# Reshaping a minibinder against UPF0102 protein A3G24_03390

A phenylalanine on a helix of the bacterial UPF0102 protein A3G24_03390 offers a binder an aromatic ring to lean on. Small alanines sit nearby, and charged side chains dot the surrounding helix and strands. A 70-residue minibinder was mutated step by step against this surface, each variant being compared with the current lead, the best design so far. All structures and binding effects described here were computed, not measured.

Target sequence: MNRRGEAAESLAAAFLQARGLTVTERNYRCRFGEIDIVARDGATLVFVEVRRRKSDAFGGPAESITAAKRAKIIRAARHYLSRRRSAPPCRFDAVLIHGEPPRIEWIRNAFGE

Starting binder: NPELLEENAKRGTLTVEEILEMLPPKPRQMVQKMIEMERSGDTEGLRKLRKEYIQYLKDQAEGYERKMNQ

Predicted structure:
Amino acid sequence: MNRRGEAAESLAAAFLQARGLTVTERNYRCRFGEIDIVARDGATLVFVEVRRRKSDAFGGPAESITAAKRAKIIRAARHYLSRRRSAPPCRFDAVLIHGEPPRIEWIRNAFGE
Amino acid sequence: NPELLEENAKRGTLTVEEILEMLPPKPRQMVQKMIEMERSGDTEGLRKLRKEYIQYLKDQAEGYERKMNQ
């Protein structure tokens, strides 16, 4: 039986590429957490959380990223940035994937700290 | 702000077909094939192609970094 999550994360990366972003990393992991996708939007570094659900509803409240999850993503992003020579401007986005067949919702600046 | 999130969702909502049409041929074929493999239950093929797609994205990112440093 296929695992829907594997294709969904690849679809999210394809969506971002189609929107003009350069996807630089997928599934970045460090001791503090993980980031589903790292991308660039021009000079801005974008850290992307991918979330999936079966229903066709967009923007539902159940799709909120928890504070604990946000903290882990932010810590992993700080670790990613510490390894770079310079720290570009950055933001945190979410890509929500709904239903079957999938439809994609992109939320820019979904969270920050 | 739920109203802002809903507005952004409308702007970013695309079907799979619309996304595929916006991609260059190589990633388009890879993503389309991955979707077909998932639907047909070809988990081994999906795993292999997903790895190939990840490498494609890394290669694209390395080329981008090279241009920025020139």

## Along the binder's fourth helix

Step 1 combined Asn8→Gly, Leu46→Lys and Ile54→Glu. Asn8 had no stable partner, Leu46 grazed target Glu6, and Ile54 rested on target Arg26. Predicted binding was essentially unchanged, so the starting design stayed. Gly8 brushed target Arg19, Lys46 found no lasting contact, and Glu54 lay against Arg26 without forming a salt bridge.

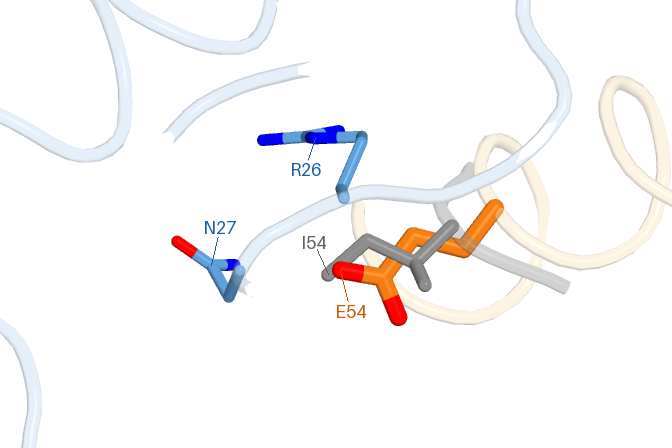
Ile54→Glu beside target Arg26 and Asn27, with the old side chain gray, the new one orange and target residues blue. These views use one predicted model apiece and draw its polar contacts as dashes; the text follows the consensus of the predictions, so the two can differ.

Step 2 made Tyr56→Leu and Ala61→Pro. Tyr56 had hydrogen-bonded to target Gln17, and Ala61 had touched target Thr24. The variant was predicted to bind more weakly and could not be placed reliably. Leucine lacks tyrosine's hydroxyl and proline disrupts helices, so either could have been responsible.

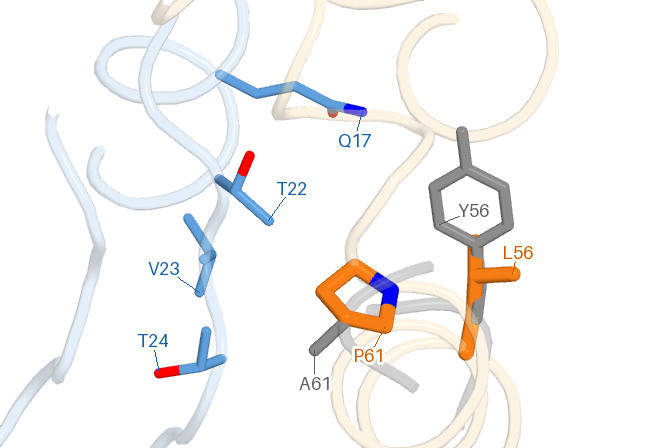
Ala61→Pro and Tyr56→Leu, overlaid on the earlier pose, with target Gln17, Thr22, Val23 and Thr24.

Step 3 brought Ala9→His, Leu46→Tyr and Tyr53→Leu. Ala9 had met target Glu105, Leu46 had skimmed Glu6, and Tyr53 had lain on target Ser10 while hydrogen-bonding to the backbone of Ala14. This design came out behind in the prediction, with no trustworthy pose. Losing the Tyr53 hydroxyl was one plausible cause.

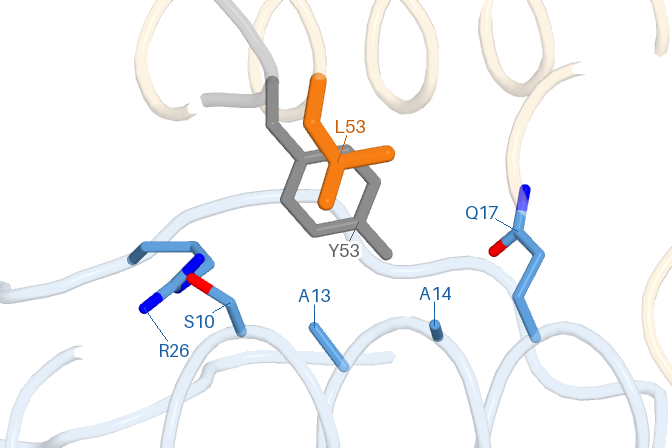
Tyr53→Leu near target Ser10, Ala14 and Gln17.

## The loop and the target's strands

Step 4 paired Thr13→Gly with Leu57→Gln. Thr13, in a binder loop, had leaned on target Phe58, and Leu57 on target Val23. The pair was predicted to bind much more tightly and became the current lead.

Gly13 made a backbone hydrogen bond to target Arg103. Gln57 kept the Val23 contact and hydrogen-bonded to target Gln17 and Arg26, although binder Tyr53 lost its bond to Ala14. Glycine may have let the loop settle against the strand, while glutamine's amide suited polar neighbors that leucine could not bond with. Neither mutation was tested alone.

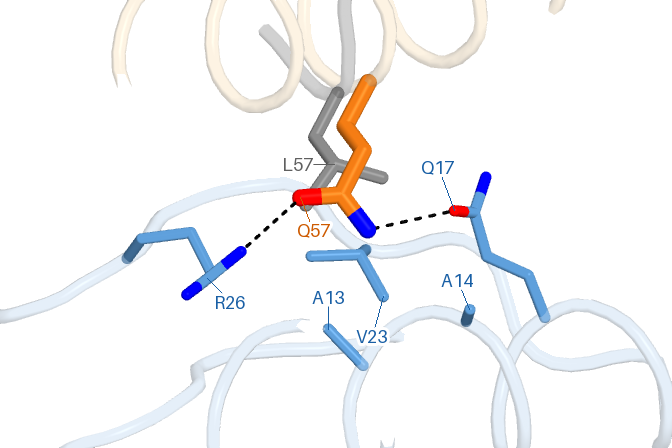
Leu57→Gln among target Gln17, Val23 and Arg26.

Step 5 tried Gly13→Leu, at the residue bonded to target Arg103, and Ile54→Lys, at the one resting on Arg26. The prediction put it far behind. Leu13 lost the backbone bond and only grazed target Ile104, and binder Gln57 let go of Gln17. Lys54 gained a hydrogen bond to target Asn27 but brought positive charge against Arg26. A stiffer loop or charge repulsion could have explained the loss.

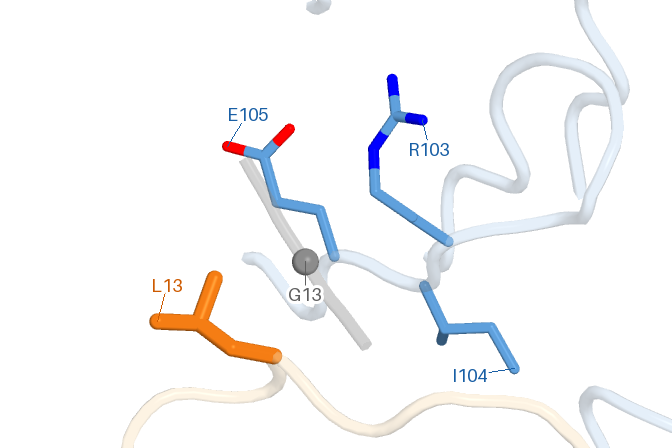
Gly13→Leu beside target Arg103, Ile104 and Glu105.

## Facing the target's helix

Step 6 introduced Met37→Leu, Leu46→Phe and Glu65→Asp. Met37 had no regular target contact, Leu46 lightly touched target Glu6 and Ala7, and Glu65 formed a salt bridge with target Arg40. The variant was predicted to bind more tightly, and all three mutations were carried forward.

Phe46 spread over target Arg3, Glu6 and Ala7, Asp65 kept the salt bridge, and Leu37 stayed out of the interface. Elsewhere, binder Leu23 and Pro27 settled onto Gln17. The broad ring probably covered the start of the target helix better than leucine had, though it was not isolated from the other changes.

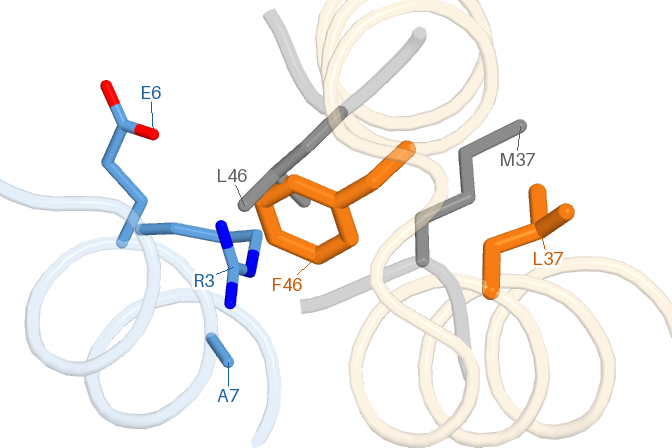
Leu46→Phe and Met37→Leu, with target Arg3, Glu6 and Ala7.

Step 7 made Pro24→Met, Glu38→Pro and Tyr53→Val. Pro24 had skimmed target Gln17, Glu38 had rested on Arg3 and Ala7, and Tyr53 was again bonded to the backbone of Ala14. The design came out behind in the prediction. It adopted a different pose, with Met24 on target Arg103 and neither Pro38 nor Val53 holding the target. A proline within a helix and a shortened side chain at 53 may both have undermined the original fit.

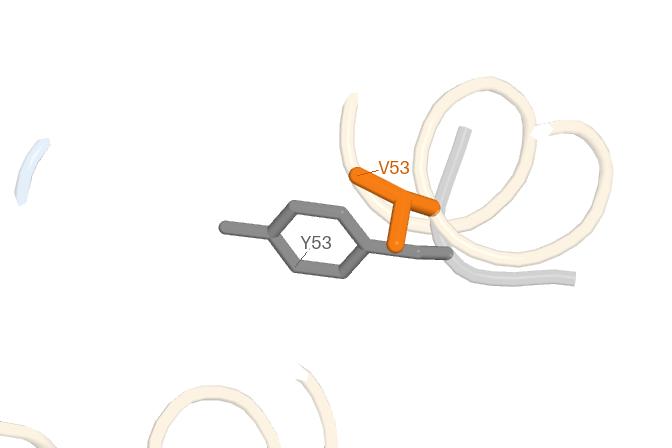
Tyr53→Val, with the old binder overlaid on the new pose and no target residue close enough to draw.

Step 8 combined Ile19→Tyr and Glu38→Gln. Ile19 had nestled against target Phe15 and Ile104, and Glu38 against Arg3 and Ala7. Much weaker binding was predicted, and no dependable pose emerged. Tyrosine may have been too large and polar for that hydrophobic patch, and glutamine removed a negative charge near Arg3.

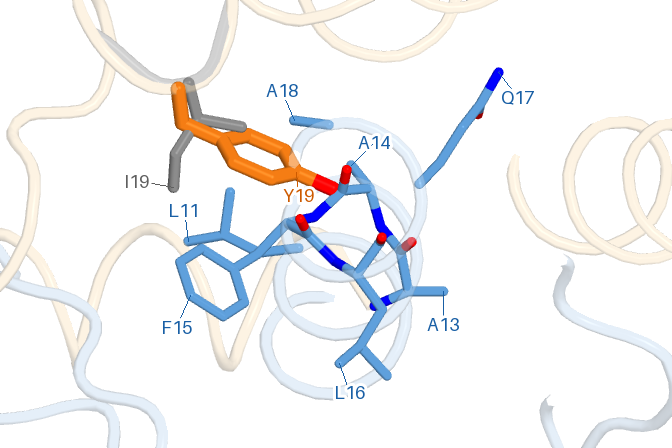
Ile19→Tyr, overlaid on the earlier pose, near target Leu11, Ala14, Phe15 and Ala18.

## Around the target's Glu6 and Asn27

Step 9 joined Gly13→His, Arg50→Lys and Tyr64→Phe. Gly13 by then only brushed target residues 103 to 105. Arg50 lay on target Glu6 and hydrogen-bonded to Asn27, close to the like-charged Arg26, while Tyr64 covered target Arg40. The variant fell far behind in the prediction. His13 added no firm contact, Lys50 kept the Asn27 bond but left Glu6, and Phe64 only grazed Thr22 and Arg40. Even these conservative swaps at 50 and 64 apparently loosened the packing.

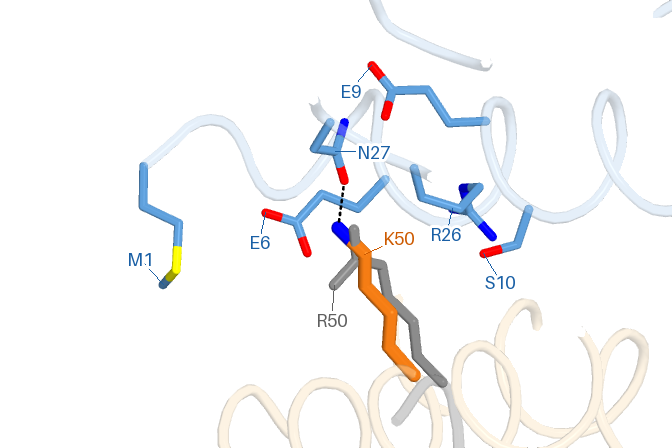
Arg50→Lys among target Glu6, Glu9, Arg26 and Asn27.

Step 10 made Thr15→Glu, Arg50→Tyr and Tyr64→Trp. Thr15 had lightly touched target residues 102 to 104, Arg50 had engaged Glu6 and Asn27, and Tyr64 had lain on Arg40. This design was predicted to bind far more weakly. Glu15 nevertheless formed a salt bridge with target Arg103, and Tyr50 stayed on Glu6 while bonding to Glu9 and Asn27. Trp64 lost Arg40, and binder Tyr53 slipped from its packing on Ala14. Those losses may have outweighed the new bonds.

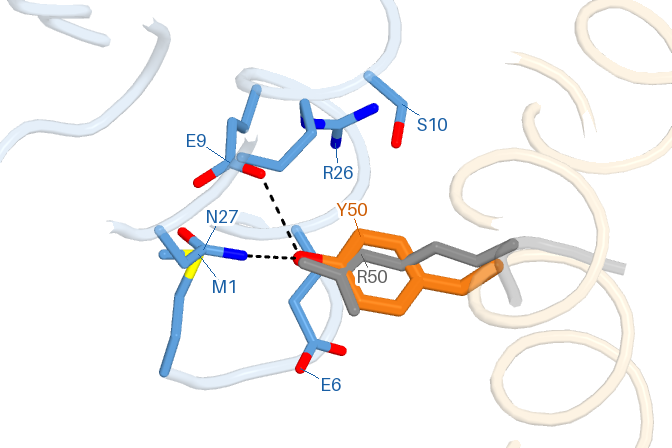
Arg50→Tyr among target Glu6, Glu9, Arg26 and Asn27.

## The hydrophobic patch and its borders

Step 11 tried Thr15→Leu, Leu23→Phe and Glu38→Asp. Thr15 had skirted target residues 102 to 104, Leu23 had covered Ala14, Gln17 and Ala18, and Glu38 had reached Arg3 and Ala7. Predicted binding dropped sharply, and the pose was uncertain. A ring at 23 might have crowded the target helix, or aspartate might have been too short at 38.

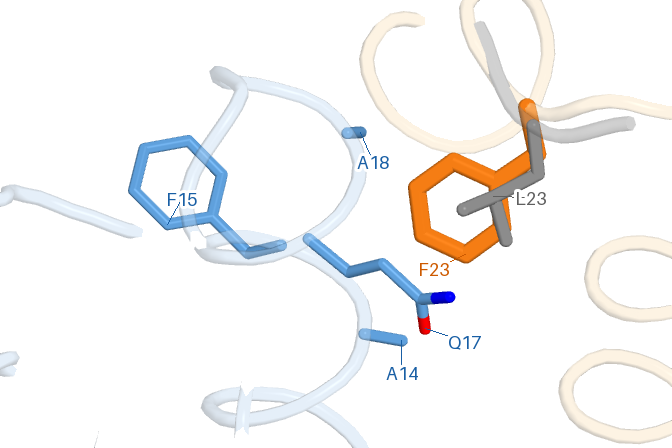
Leu23→Phe beside target Ala14, Phe15, Gln17 and Ala18.

Step 12 combined Gly13→Leu, Val16→Glu and Ile54→Lys. Gly13 had brushed target residues 103 to 105, Val16 had touched Leu11, and Ile54 had rested on Arg26. The result came out far behind in the prediction. Leu13 reached target Phe58, Glu16 kept Leu11 and made a backbone hydrogen bond with Pro102, and Lys54 bonded to Asn27. Binder Leu23 and Pro27, however, left Gln17. The mutations shared with step 5 were again suspects, but could not be separated.

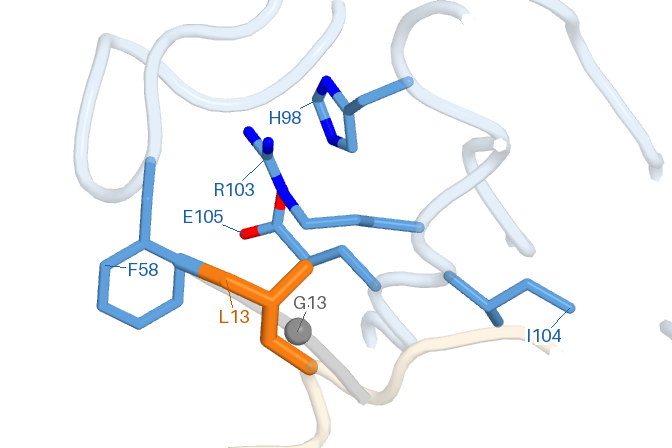
Gly13→Leu near target Phe58, His98 and Arg103 to Glu105.

Step 13 paired Met34→Leu with Ala61→Glu. Met34 had pressed on target Ser10, and Ala61 on Thr24. The pair was predicted to bind much more weakly. Leu34 hardly reached Ser10, and Glu61 traded Thr24 for Thr22 and a salt bridge with Arg40. That bridge may not have repaid the loss of close packing, especially as binder Asp65 already paired with Arg40.

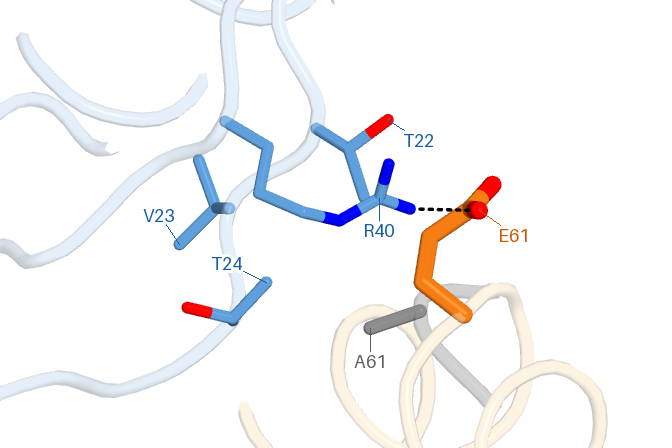
Ala61→Glu beside target Thr22, Val23, Thr24 and Arg40.

Step 14 made Val16→Gln and Glu38→Leu, replacing residues that had touched target Leu11 and the Arg3–Ala7 stretch, respectively. The prediction placed it far behind. Gln16 kept Leu11 and gained a backbone bond with Pro102, while Leu38 held Arg3 but lost Ala7. A polar side chain beside Leu11, or the missing negative charge near Arg3, could have been costly.

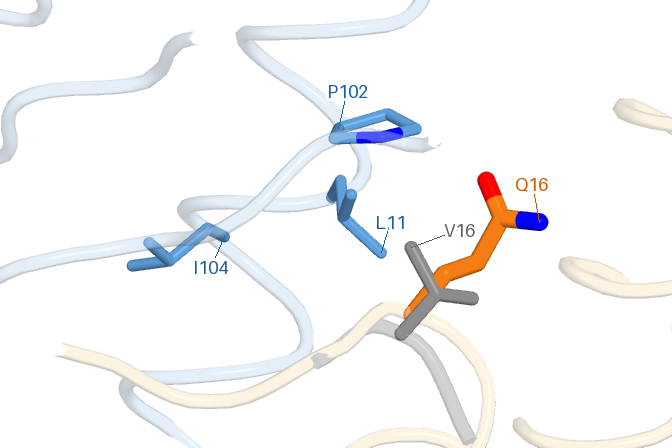
Val16→Gln with target Leu11, Pro102 and Ile104.

Step 15 introduced Leu23→Phe and Ile54→Phe. Leu23 had sat on target Ala14, Gln17 and Ala18, and Ile54 on Arg26. The variant was predicted to bind far more weakly. Its pose changed, putting Phe23 on target Phe15, Ala18 and Arg19, and Phe54 on Gly42. One or both rings probably did not fit the original arrangement.

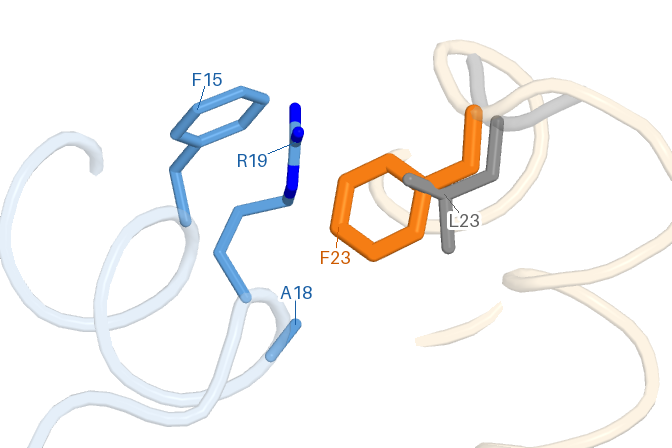
Leu23→Phe, with the old binder overlaid on the new pose, beside target Phe15, Ala18 and Arg19.

## The start of the target's helix

Step 16 made Ser40→Ala, Gly45→Asn and Phe46→Leu. Ser40 and Gly45 had no stable target partners, whereas Phe46 covered target Arg3, Glu6 and Ala7. The design came out behind in the prediction. Ala40 and Asn45 remained unengaged, Leu46 packed only on Glu6, and the contacts of binder Leu23 and Pro27 with Gln17 disappeared. This near reversal of step 6 supported a role for the ring, without excluding indirect effects from the other mutations.

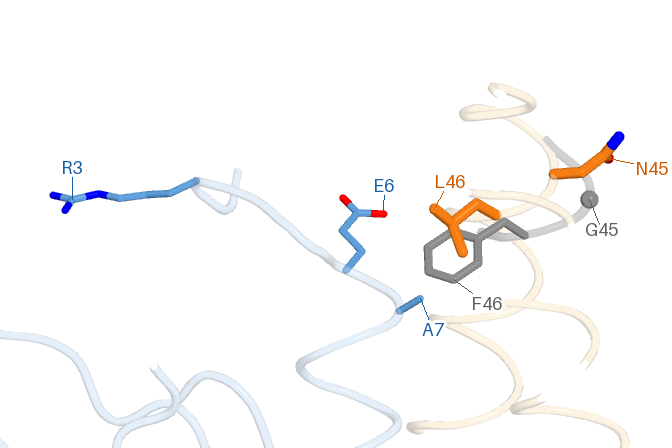
Phe46→Leu and Gly45→Asn, with target Arg3, Glu6 and Ala7.

## The interface as a whole

The best design was the one from step 6, carrying Thr13→Gly, Met37→Leu, Leu46→Phe, Leu57→Gln and Glu65→Asp. It was predicted to bind much more tightly than the starting binder, with a confidently modelled interface.

Final binder: NPELLEENAKRGGLTVEEILEMLPPKPRQMVQKMIELERSGDTEGFRKLRKEYIQYQKDQAEGYDRKMNQ

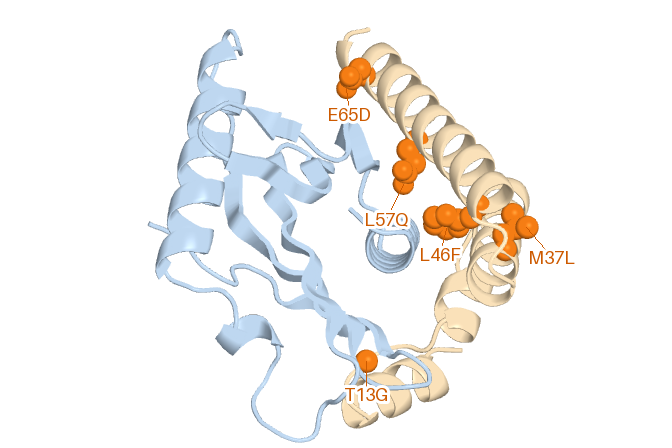
The whole final complex, with the target pale blue, the binder pale orange and side chains that differ from the start as orange spheres.

The predictions favored aliphatic binder residues on the hydrophobic patch: Leu14 and Ile19 against target Phe15, Val16 on Leu11, and Leu23 over Ala14 and Ala18. Leu14 also made a backbone hydrogen bond with target Ile104, and the neighboring position 13 fared best as glycine. Toward the start of the target helix, the favored design placed Met34 on Ser10, and Glu38 and Phe46 over Arg3 and Ala7.

Polar partners on the target called for side chains that could both pack and bond. Binder Arg50 reached Asn27, Tyr53 the backbone of Ala14, and Gln57 both Val23 and Arg26. A small Ala61 fitted against Thr24, while Tyr64 and Asp65 engaged Arg40.

The predictions disfavored variants with helical prolines at 38 or 61, rings at 19 or 23, polar residues at 16, lysine at 54 or an aliphatic residue at 53, although each came with other mutations. New hydrogen bonds and salt bridges were not enough in designs that gave up existing packing.